# Tuning an antibody Fv against a cyanobacterial DNA polymerase beta domain

The target, a DNA polymerase beta domain protein region from Cyanophyceae: MKATVFKTNQSSLGNSMIDQRKILAEVKNFTQELYQDKLDKIILFGSRARGDYRQDSDVDILIVLKNDFHYSQEIEKTSDFIAKLSLNYDMVISRSFTNSFDYRNSKTPFFLNVRREGIIL

The starting Fv: VH: EVQLVQSGAEVKKPGESLKISCKGSGYTFTKYWIGWVRQMPGKGLEWMGYIMIKYDVSRYSEKFKVQVTISADKSISTAYLQWSSLKASDTAMYYCARLKIDKNSGPYKDVWGQGTLVTVSS VL: DIVMTQTPLSLSVTPGQPASISCRSSQSLLLSSGKNYLHWYLQKPGQSPQLLIYEASKRASGVPDRFSGSGSGTDFTLKISRVEAEDVGVYYCMQTYKLPYTFGQGTKVEIK

Predicted complex (target, then binder):
Amino acid sequence: MKATVFKTNQSSLGNSMIDQRKILAEVKNFTQELYQDKLDKIILFGSRARGDYRQDSDVDILIVLKNDFHYSQEIEKTSDFIAKLSLNYDMVISRSFTNSFDYRNSKTPFFLNVRREGIIL
Amino acid sequence: EVQLVQSGAEVKKPGESLKISCKGSGYTFTKYWIGWVRQMPGKGLEWMGYIMIKYDVSRYSEKFKVQVTISADKSISTAYLQWSSLKASDTAMYYCARLKIDKNSGPYKDVWGQGTLVTVSS
Amino acid sequence: DIVMTQTPLSLSVTPGQPASISCRSSQSLLLSSGKNYLHWYLQKPGQSPQLLIYEASKRASGVPDRFSGSGSGTDFTLKISRVEAEDVGVYYCMQTYKLPYTFGQGTKVEIK
């Protein structure tokens, strides 16, 4: 089998990096449109932000909102989009929510790590 | 020149299905949301839900979540409101409206369709 | 759900006189940006609603300057400085701060 494998091999590496960039761009665009001026920032965290991820590692997203919110409502607002995006790229995309005050001020290990290692989109 | 044109009045019987339409023109259809509003005879306005056209993502008021489906066809700039089984209590005027999307303002309805009267009677 | 309460529910005004409509929300509609997600609509007899005021105080395109909106947080007011015959109809406030979006009950404005 000839004409083949080179494009696949280059595609596999290129596609993985391209897919992550595409996923993050789509998440950013969707989240900005959904939340508009309620949105503070969007942060990639976890292994993909650190650079020690596997190909099948989750894409971990933190959405920071300026005002108080009900967590279950925000999960519900984003579920259809996240599910469609995860299926389209065959990747697990995970999102979490916090407010601006906690993002800046919380001293839990989670927030300390996100502030140190996270990538703002 | 921005317009939303809705399909014509409907007279239906309980149990029948119905799909009414809202066609947008004079603007880029995918850059806005389309919302649906019900007005029962002699009553005020009730928000039913919206669709984010670009993403094909719909959100509903809990009251309407299982009763209607909101959808769109981007290729013909048209949004839809659909019932699988109408009830007499669905008799009302139904409006579509474009929701303005702006990073500097929240969503609000800036252009409305003319309304579609749906009458459901035995 | 955020409850929107309008007062009065009905208003009869002599042409040329001012009118004032109150809208109160059960929760603050004020964002940290300083914006209020409160909007006003007019539904003239036999017509669909039309936008008058967005973000509490901003007039929509083509709306006469006799219409003004004010207020913040939970208390909002729509004022018509001099009511004209064409201003007859039902006025609604609407919040888009939080799902489900909700309307006030409406205020019917008539000419005396």
């Amino acid at each position: 089998m000839k004409a083949t494998v080179f494009k696949t091999n280059q595609s596999s590496l290129g596609n993985s990096m391209i897919d992550q960039r595409k996923i993050l761009a789509e998440v950013k665009n969707f989240t900005q449109e959904l939340y508009q001026d309620k949105l503070d920032k969007i942060i990639l965290f976890g292994s993909r932000a650190r650079g020690d991820y596997r190909q099948d590692s989750d894409v971990d997203i933190l959405i920071v909102l300026k005002n108080d919110f009900h967590y279950s409502q925000e999960i519900e607002k984003t579920s259809d989009f996240i599910a469609k995006l995860s299926l389209n790229y065959d990747m697990v995309i995970s999102r979490s929510f916090t407010n601006s005050f906690d993002y800046r001020n919380s001293k839990t290990p989670f927030f300390l790590n996100v502030r140190r290692e996270g990538i703002i989109l | 020149e921005v317009q939303l044109v809705q399909s014509g009045a409907e007279v239906k019987k309980p149990g029948e299905s119905l799909k009414i339409s809202c066609k947008g023109s004079g603007y880029t259809f995918t850059k806005y949301w389309i919302g649906w509003v019900r007005q029962m005879p002699g009553k005020g306005l009730e928000w039913m839900g919206y669709i984010m056209i670009k993403y094909d993502v719909s959100r509903y008021s809990e009251k309407f979540k299982v009763q209607v489906t909101i959808s769109a066809d981007k290729s013909i700039s048209t949004a839809y409101l659909q019932w699988s089984s109408l009830k007499a209590s669905d008799t009302a005027m139904y409006y579509c409206a474009r929701l303005k999307i702006d990073k500097n303002s929240g969503p609000y309805k800036d252009v409305w369709g003319q309304g579609t009267l749906v009458t459901v009677s035995s | 759900d955020i409850v929107m309460t309008q007062t009065p529910l009905s208003l009869s005004v002599t042409p040329g006189q001012p009118a004032s409509i109150s809208c109160r929300s059960s929760q603050s509609l004020l964002l940290s940006s300083g914006k209020n997600y409160l909007h006003w609509y007019l539904q003239k007899p036999g017509q669909s609603p039309q936008l008058l005021i967005y973000e509490a105080s901003k007039r929509a395109s083509g709306v006469p300057d006799r219409f003004s909106g004010s207020g913040s947080g939970t208390d909002f007011t729509l004022k018509i400085s001099r009511v004209e015959a064409e201003d007859v109809g039902v006025y609604y406030c609407m919040q888009t701060y939080k799902l489900p979006y909700t309307f006030g009950q409406g205020t019917k404005v008539e000419i005396k």

Numbering is sequential along each chain. Binder residues always carry VH or VL, and unlabelled residues belong to the target.

The site has a hydrophobic patch, Phe30, Leu34 and Phe81, with Glu33 beside it. A loop contributes Gln36, Asp37 and Lys38, and a helical stretch offers Glu76, Lys77 and Lys84. All structures and binding effects here are computed rather than measured, so they may be mistaken.

## Trial 1

With VH Y55L, VH R59E and VL S32D, this binder is predicted to grip the target far worse. In the start, VH Tyr55 lies against Phe30, Glu33 and Phe81 and hydrogen-bonds to the Phe30 backbone, while VH Arg59 pairs with Glu76. The variant cannot be placed reliably, so the lost ring and the reversed charge are only suspects.

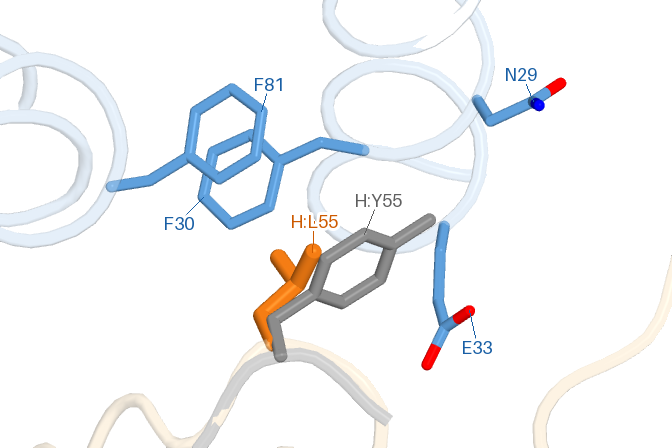
VH Y55L overlaid on the earlier pose near Phe30, Glu33 and Phe81, with the old side chain gray, the new one orange and target residues blue. Only one of the repeated predictions is pictured each time, with dashes for its possible hydrogen bonds; the text counts only contacts that most of the models share.

## Trial 2

What happens to predicted binding with VH V57F, VL S32Y and VL K35R is that it drops sharply. VH Val57 originally rests on Phe81, and the two VL residues only graze the target. All three side chains grow, so crowding is plausible, but there is no trustworthy pose to check.

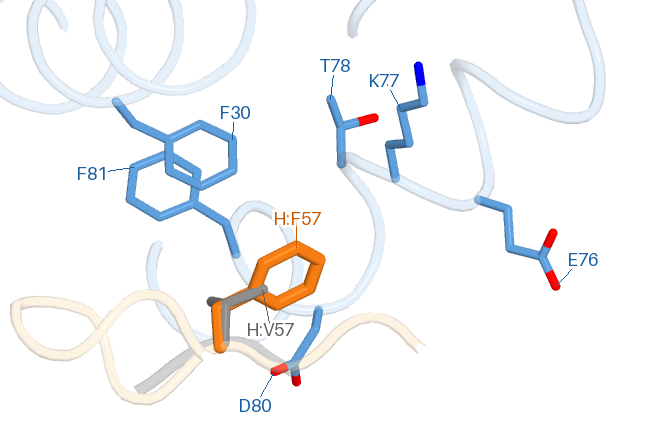
VH V57F overlaid on the earlier pose near Phe30, Lys77, Asp80 and Phe81.

## Trial 3

The VH Y55F, VH V57G variant looks, as modelled, like a far worse binder than the start. Phenylalanine lacks tyrosine's hydrogen-bonding hydroxyl, while glycine offers Phe81 no side chain and may loosen CDR-H2. Either could be responsible, and the new pose is uncertain.

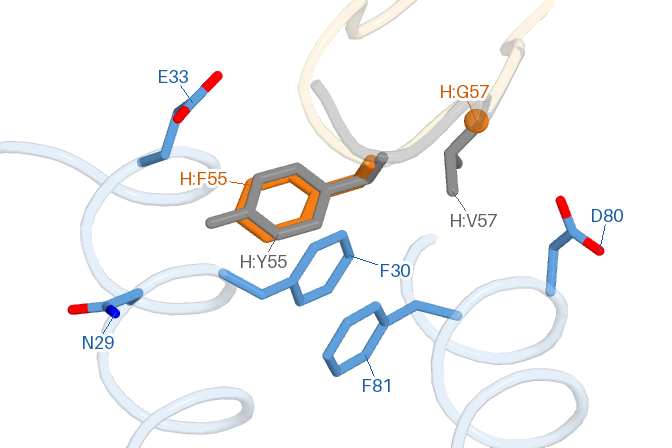
VH Y55F and VH V57G overlaid on the earlier pose near Phe30, Glu33 and Phe81.

## Trial 4

With VL K98D and VL L99E, the predicted grip is far better. The contacts hardly explain it: VL position 98 still only brushes the target, and VL position 99 still leans on Lys77. My inference is electrostatic, since CDR-L3 loses a positive charge and gains two negative ones near Lys38 and Lys77. Both edits carry forward.

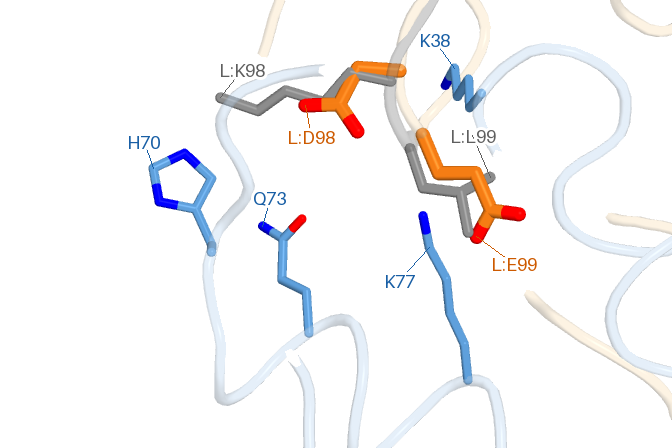
VL K98D and VL L99E with Lys38, His70, Gln73 and Lys77.

## Trial 5

Computed binding goes up with VH D56Q and VH R59N. The edits remove salt bridges to Lys84 and Glu76, though VH Gln56 keeps a backbone hydrogen bond to Lys84 and VH Asn59 stays against Lys77. Meanwhile VL Glu99 gains a salt bridge with Lys77. Perhaps removing the nearby arginine lets that pair form. Both edits are kept.

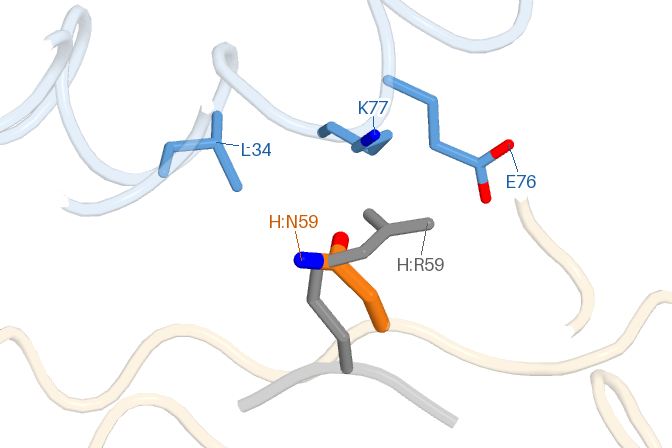
VH R59N with Leu34, Glu76 and Lys77.

## Trial 6

The VH Y55G, VH S105R variant is predicted to be a much poorer binder than the best design so far. VH Ser105 only skims Gln36, whereas VH Tyr55 covers Phe30 and Phe81. Deleting that ring seems the likelier cause, though no dependable pose confirms it.

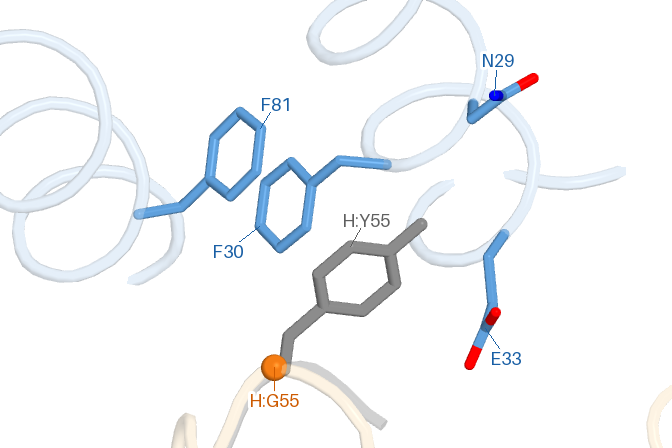
VH Y55G overlaid on the earlier pose near Asn29, Phe30, Glu33 and Phe81.

## Trial 7

With VH K54R, VH K103Y and VH K109I, the binder is expected to hold the target better. VH Arg54 forms a salt bridge with Glu33, which the lysine scarcely reached. VH Tyr103 adds packing against Gln32 and preserves the backbone-to-backbone hydrogen bond with Asp37. VH position 109 has no lasting contact before or after. Either new contact could help, and all three edits carry forward.

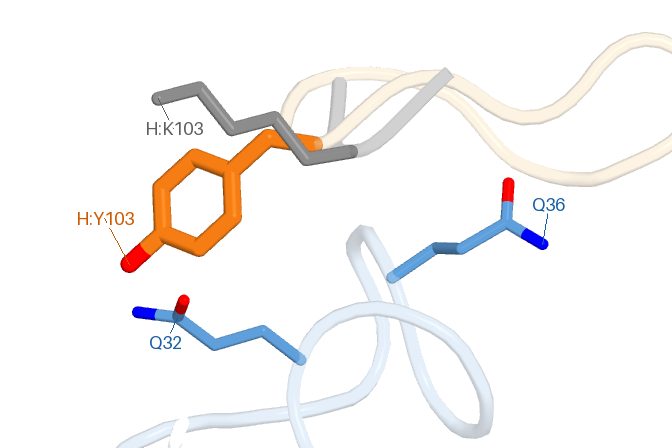
VH K103Y with Gln32 and Gln36.

## Trial 8

Modelled binding falls steeply with VH W33F and VH I101Y. Lacking the indole NH, VH Phe33 loses the hydrogen bond to Glu33, and it also leaves Leu34. VH Tyr101 keeps contact with Gln36 but not Glu33. The CDR-H3 backbone bonds to Gln36 and Asp37 disappear too, suggesting that the loop shifts.

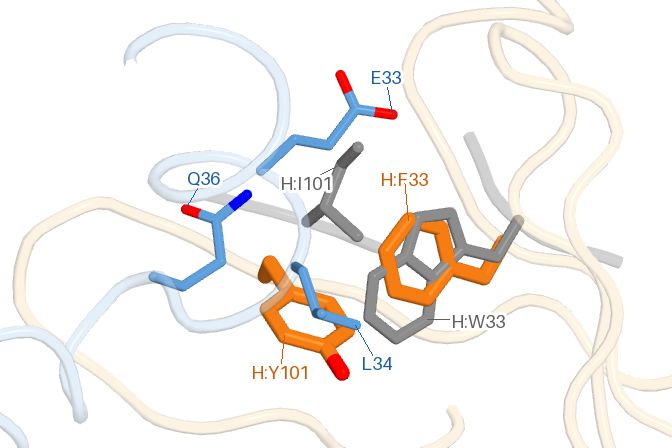
VH W33F and VH I101Y with Glu33, Leu34 and Gln36.

## Trial 9

In the prediction, the VH N59Q, VL S32E variant looks like a worse binder than the best design so far. Locally, both gain: VH Gln59 hydrogen-bonds to the Lys77 backbone, and VL Glu32 settles against Lys66. However, VL Leu31 loses Lys66, and VL Thr96 loses its backbone bond to Lys38. Those losses may outweigh the additions.

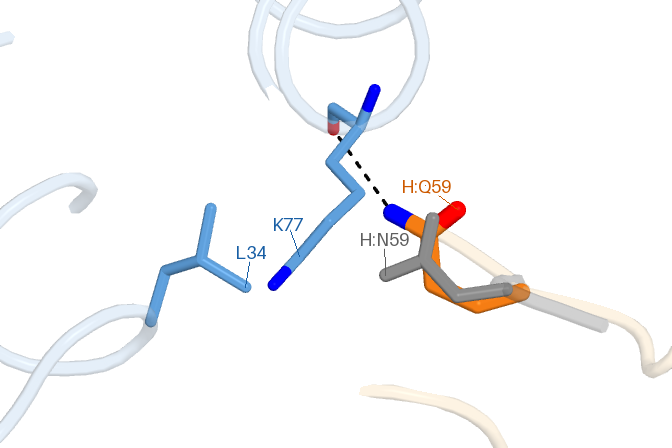
VH N59Q with Leu34 and Lys77.

## Trial 10

With VH Y55K and VL L31V, the computed grip is far weaker. One edit swaps a ring for a charge at the hydrophobic patch. The other shortens a leucine that spans Asp37, Lys38, Lys66 and Asn67. Both could hurt, but the variant's placement is too uncertain to say how.

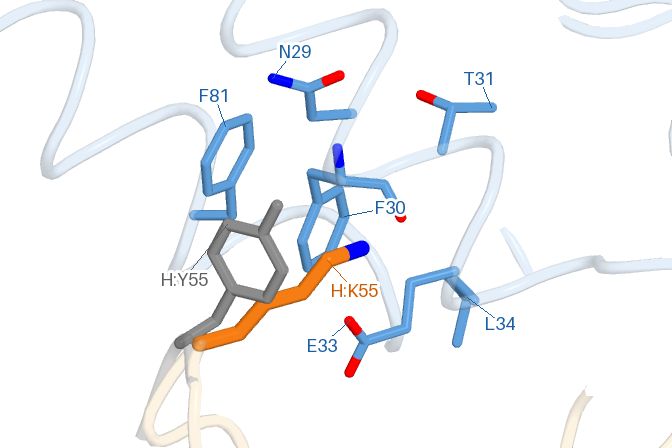
VH Y55K overlaid on the earlier pose near Phe30, Glu33, Leu34 and Phe81.

## Trial 11

Predicted binding stays about level with VH Y55W, VH D102Q and VL E99T. VH Trp55 still covers Phe30 and Phe81, adds Asn29, and hydrogen-bonds to Glu33 instead of the Phe30 backbone. VH Gln102 loses the backbone bond to Gln36, VL Thr99 cannot form the Lys77 salt bridge, and VH Arg54 loses its bridge to Glu33. Gains elsewhere, including VH Val57 against Phe81, may compensate. The edits are not kept.

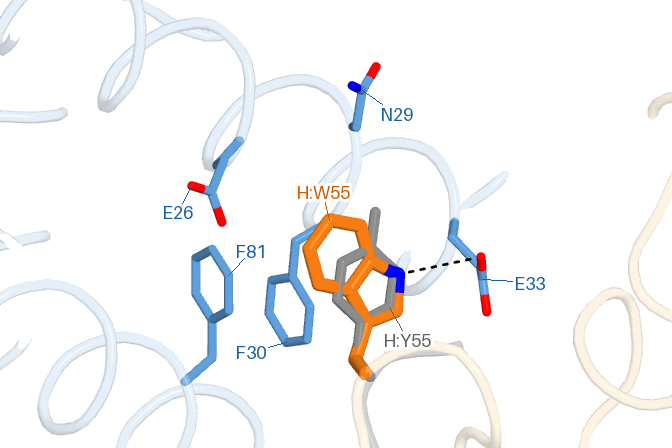
VH Y55W with Asn29, Phe30, Glu33 and Phe81.

## Trial 12

The VH D102E, VL Y97L variant is modelled as neither better nor worse than the best design so far. These positions bond to Gln36 and Lys38 through their own backbones, and both bonds survive, which probably explains the tolerance. VL Ser33 loses a hydrogen bond to Asp37. Neither edit carries forward.

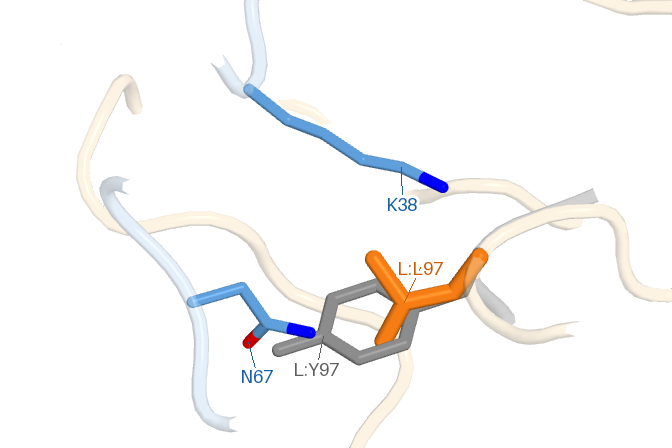
VL Y97L with Lys38 and Asn67.

## Trial 13

With VH W33A, VH M52Y and VH I101H, this binder is predicted to hold on far less well. The original residues together cover Phe30, Glu33, Leu34 and Gln36. Alanine probably leaves a gap, and tyrosine may not fit where flexible methionine does, but no convincing pose emerges to test either idea.

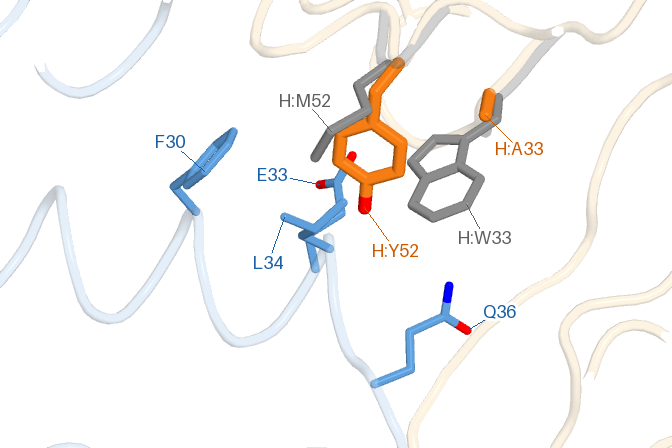
VH M52Y and VH W33A overlaid on the earlier pose near Phe30, Glu33, Leu34 and Gln36.

## Trial 14

Expected binding goes down with VH V57L and VL Y97D. VH Leu57 presses on Phe30, Asp80 and Phe81, which valine only grazes in the best design so far, and VL Asp97 retains the backbone bond to Lys38. As in trial 9, though, VL Leu31 loses Lys66 and VL Thr96 loses Lys38, so the cost may lie on the VL side.

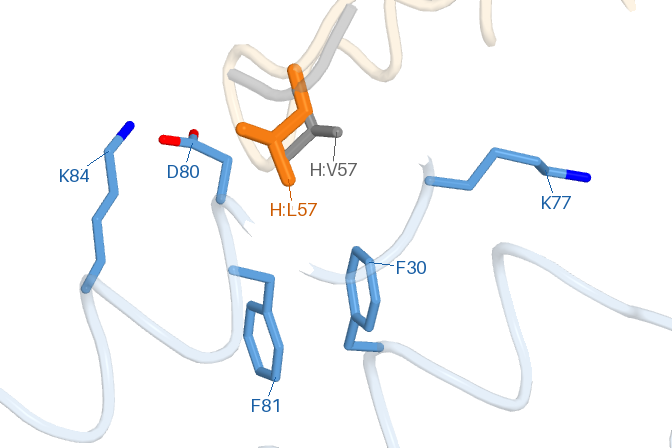
VH V57L with Phe30, Lys77, Asp80 and Phe81.

## Trial 15

The VH V57W, VL L31V variant is computed to be a far worse binder than the best design so far. VH Trp57 reaches Lys77 and Asp80, but VH Asn59 loses Lys77. VL Val31 keeps only faint contact with Asp37 and Asn67. Excess bulk at one position and too little reach at the other could both contribute.

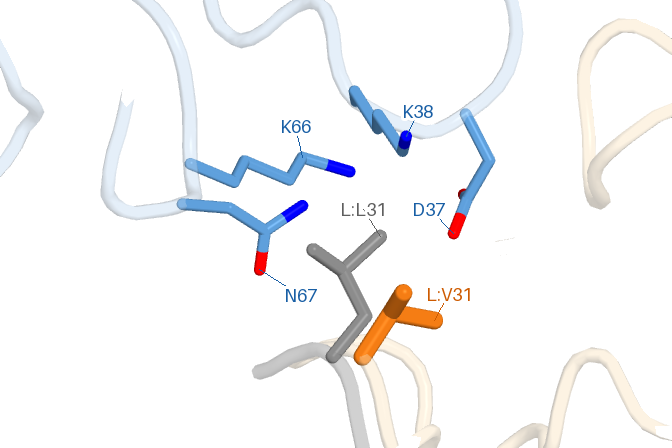
VL L31V with Asp37, Lys38, Lys66 and Asn67.

## Trial 16

With VH N59R, VH D102N and VL L31T, the predicted grip is worse. VH Arg59 regains its salt bridge with Glu76 while VL Glu99 loses its own with Lys77, mirroring trial 5. VH Asn102 keeps the backbone bond to Gln36. VL Thr31 gives up most of the leucine's packing, so the arginine cannot be singled out.

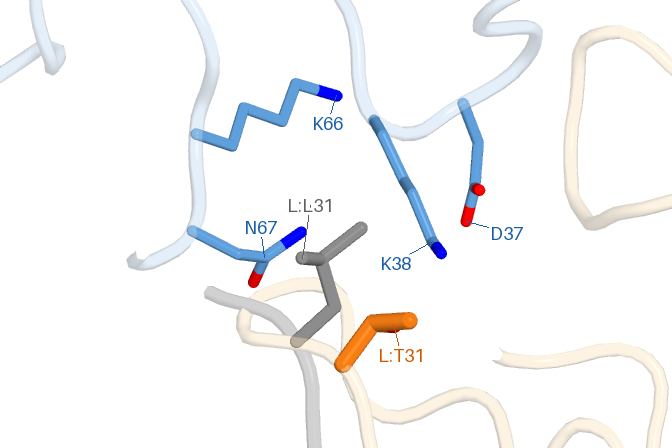
VL L31T with Asp37, Lys38, Lys66 and Asn67.

## What this target wants

The best design overall comes from trial 7 and is predicted to bind far better than the start, with a confidently modelled interface. It carries VH K54R, D56Q, R59N, K103Y and K109I, plus VL K98D and L99E.

Its sequence: VH: EVQLVQSGAEVKKPGESLKISCKGSGYTFTKYWIGWVRQMPGKGLEWMGYIMIRYQVSNYSEKFKVQVTISADKSISTAYLQWSSLKASDTAMYYCARLKIDYNSGPYIDVWGQGTLVTVSS VL: DIVMTQTPLSLSVTPGQPASISCRSSQSLLLSSGKNYLHWYLQKPGQSPQLLIYEASKRASGVPDRFSGSGSGTDFTLKISRVEAEDVGVYYCMQTYDEPYTFGQGTKVEIK

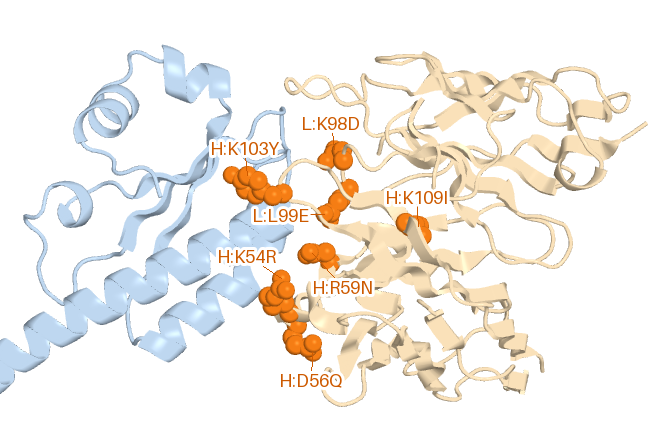
The final complex, with the target pale blue, the binder pale orange and side chains that differ from the start as orange spheres.

The predictions favor large hydrophobic side chains over Phe30, Leu34 and Phe81: VH Trp33, VH Met52 and, at VH position 55, an aromatic that can donate a hydrogen bond. Around these they favor VH Arg54 at Glu33, VH Tyr103 at Gln32, and an acidic CDR-L3 with a small, neutral VH Asn59 near Lys77. These edits arrived in groups, so individual credit is uncertain.

Along the target's loops, the preferred design keeps VH Ile101 and VL Leu31 for packing, plus backbone bonds to Gln36, Asp37 and Lys38. The predictions argue against shrinking VH Trp33 or VL Leu31, removing the ring at VH position 55, putting a bulky aromatic at VH position 57, and adding one contact at the expense of its neighbours.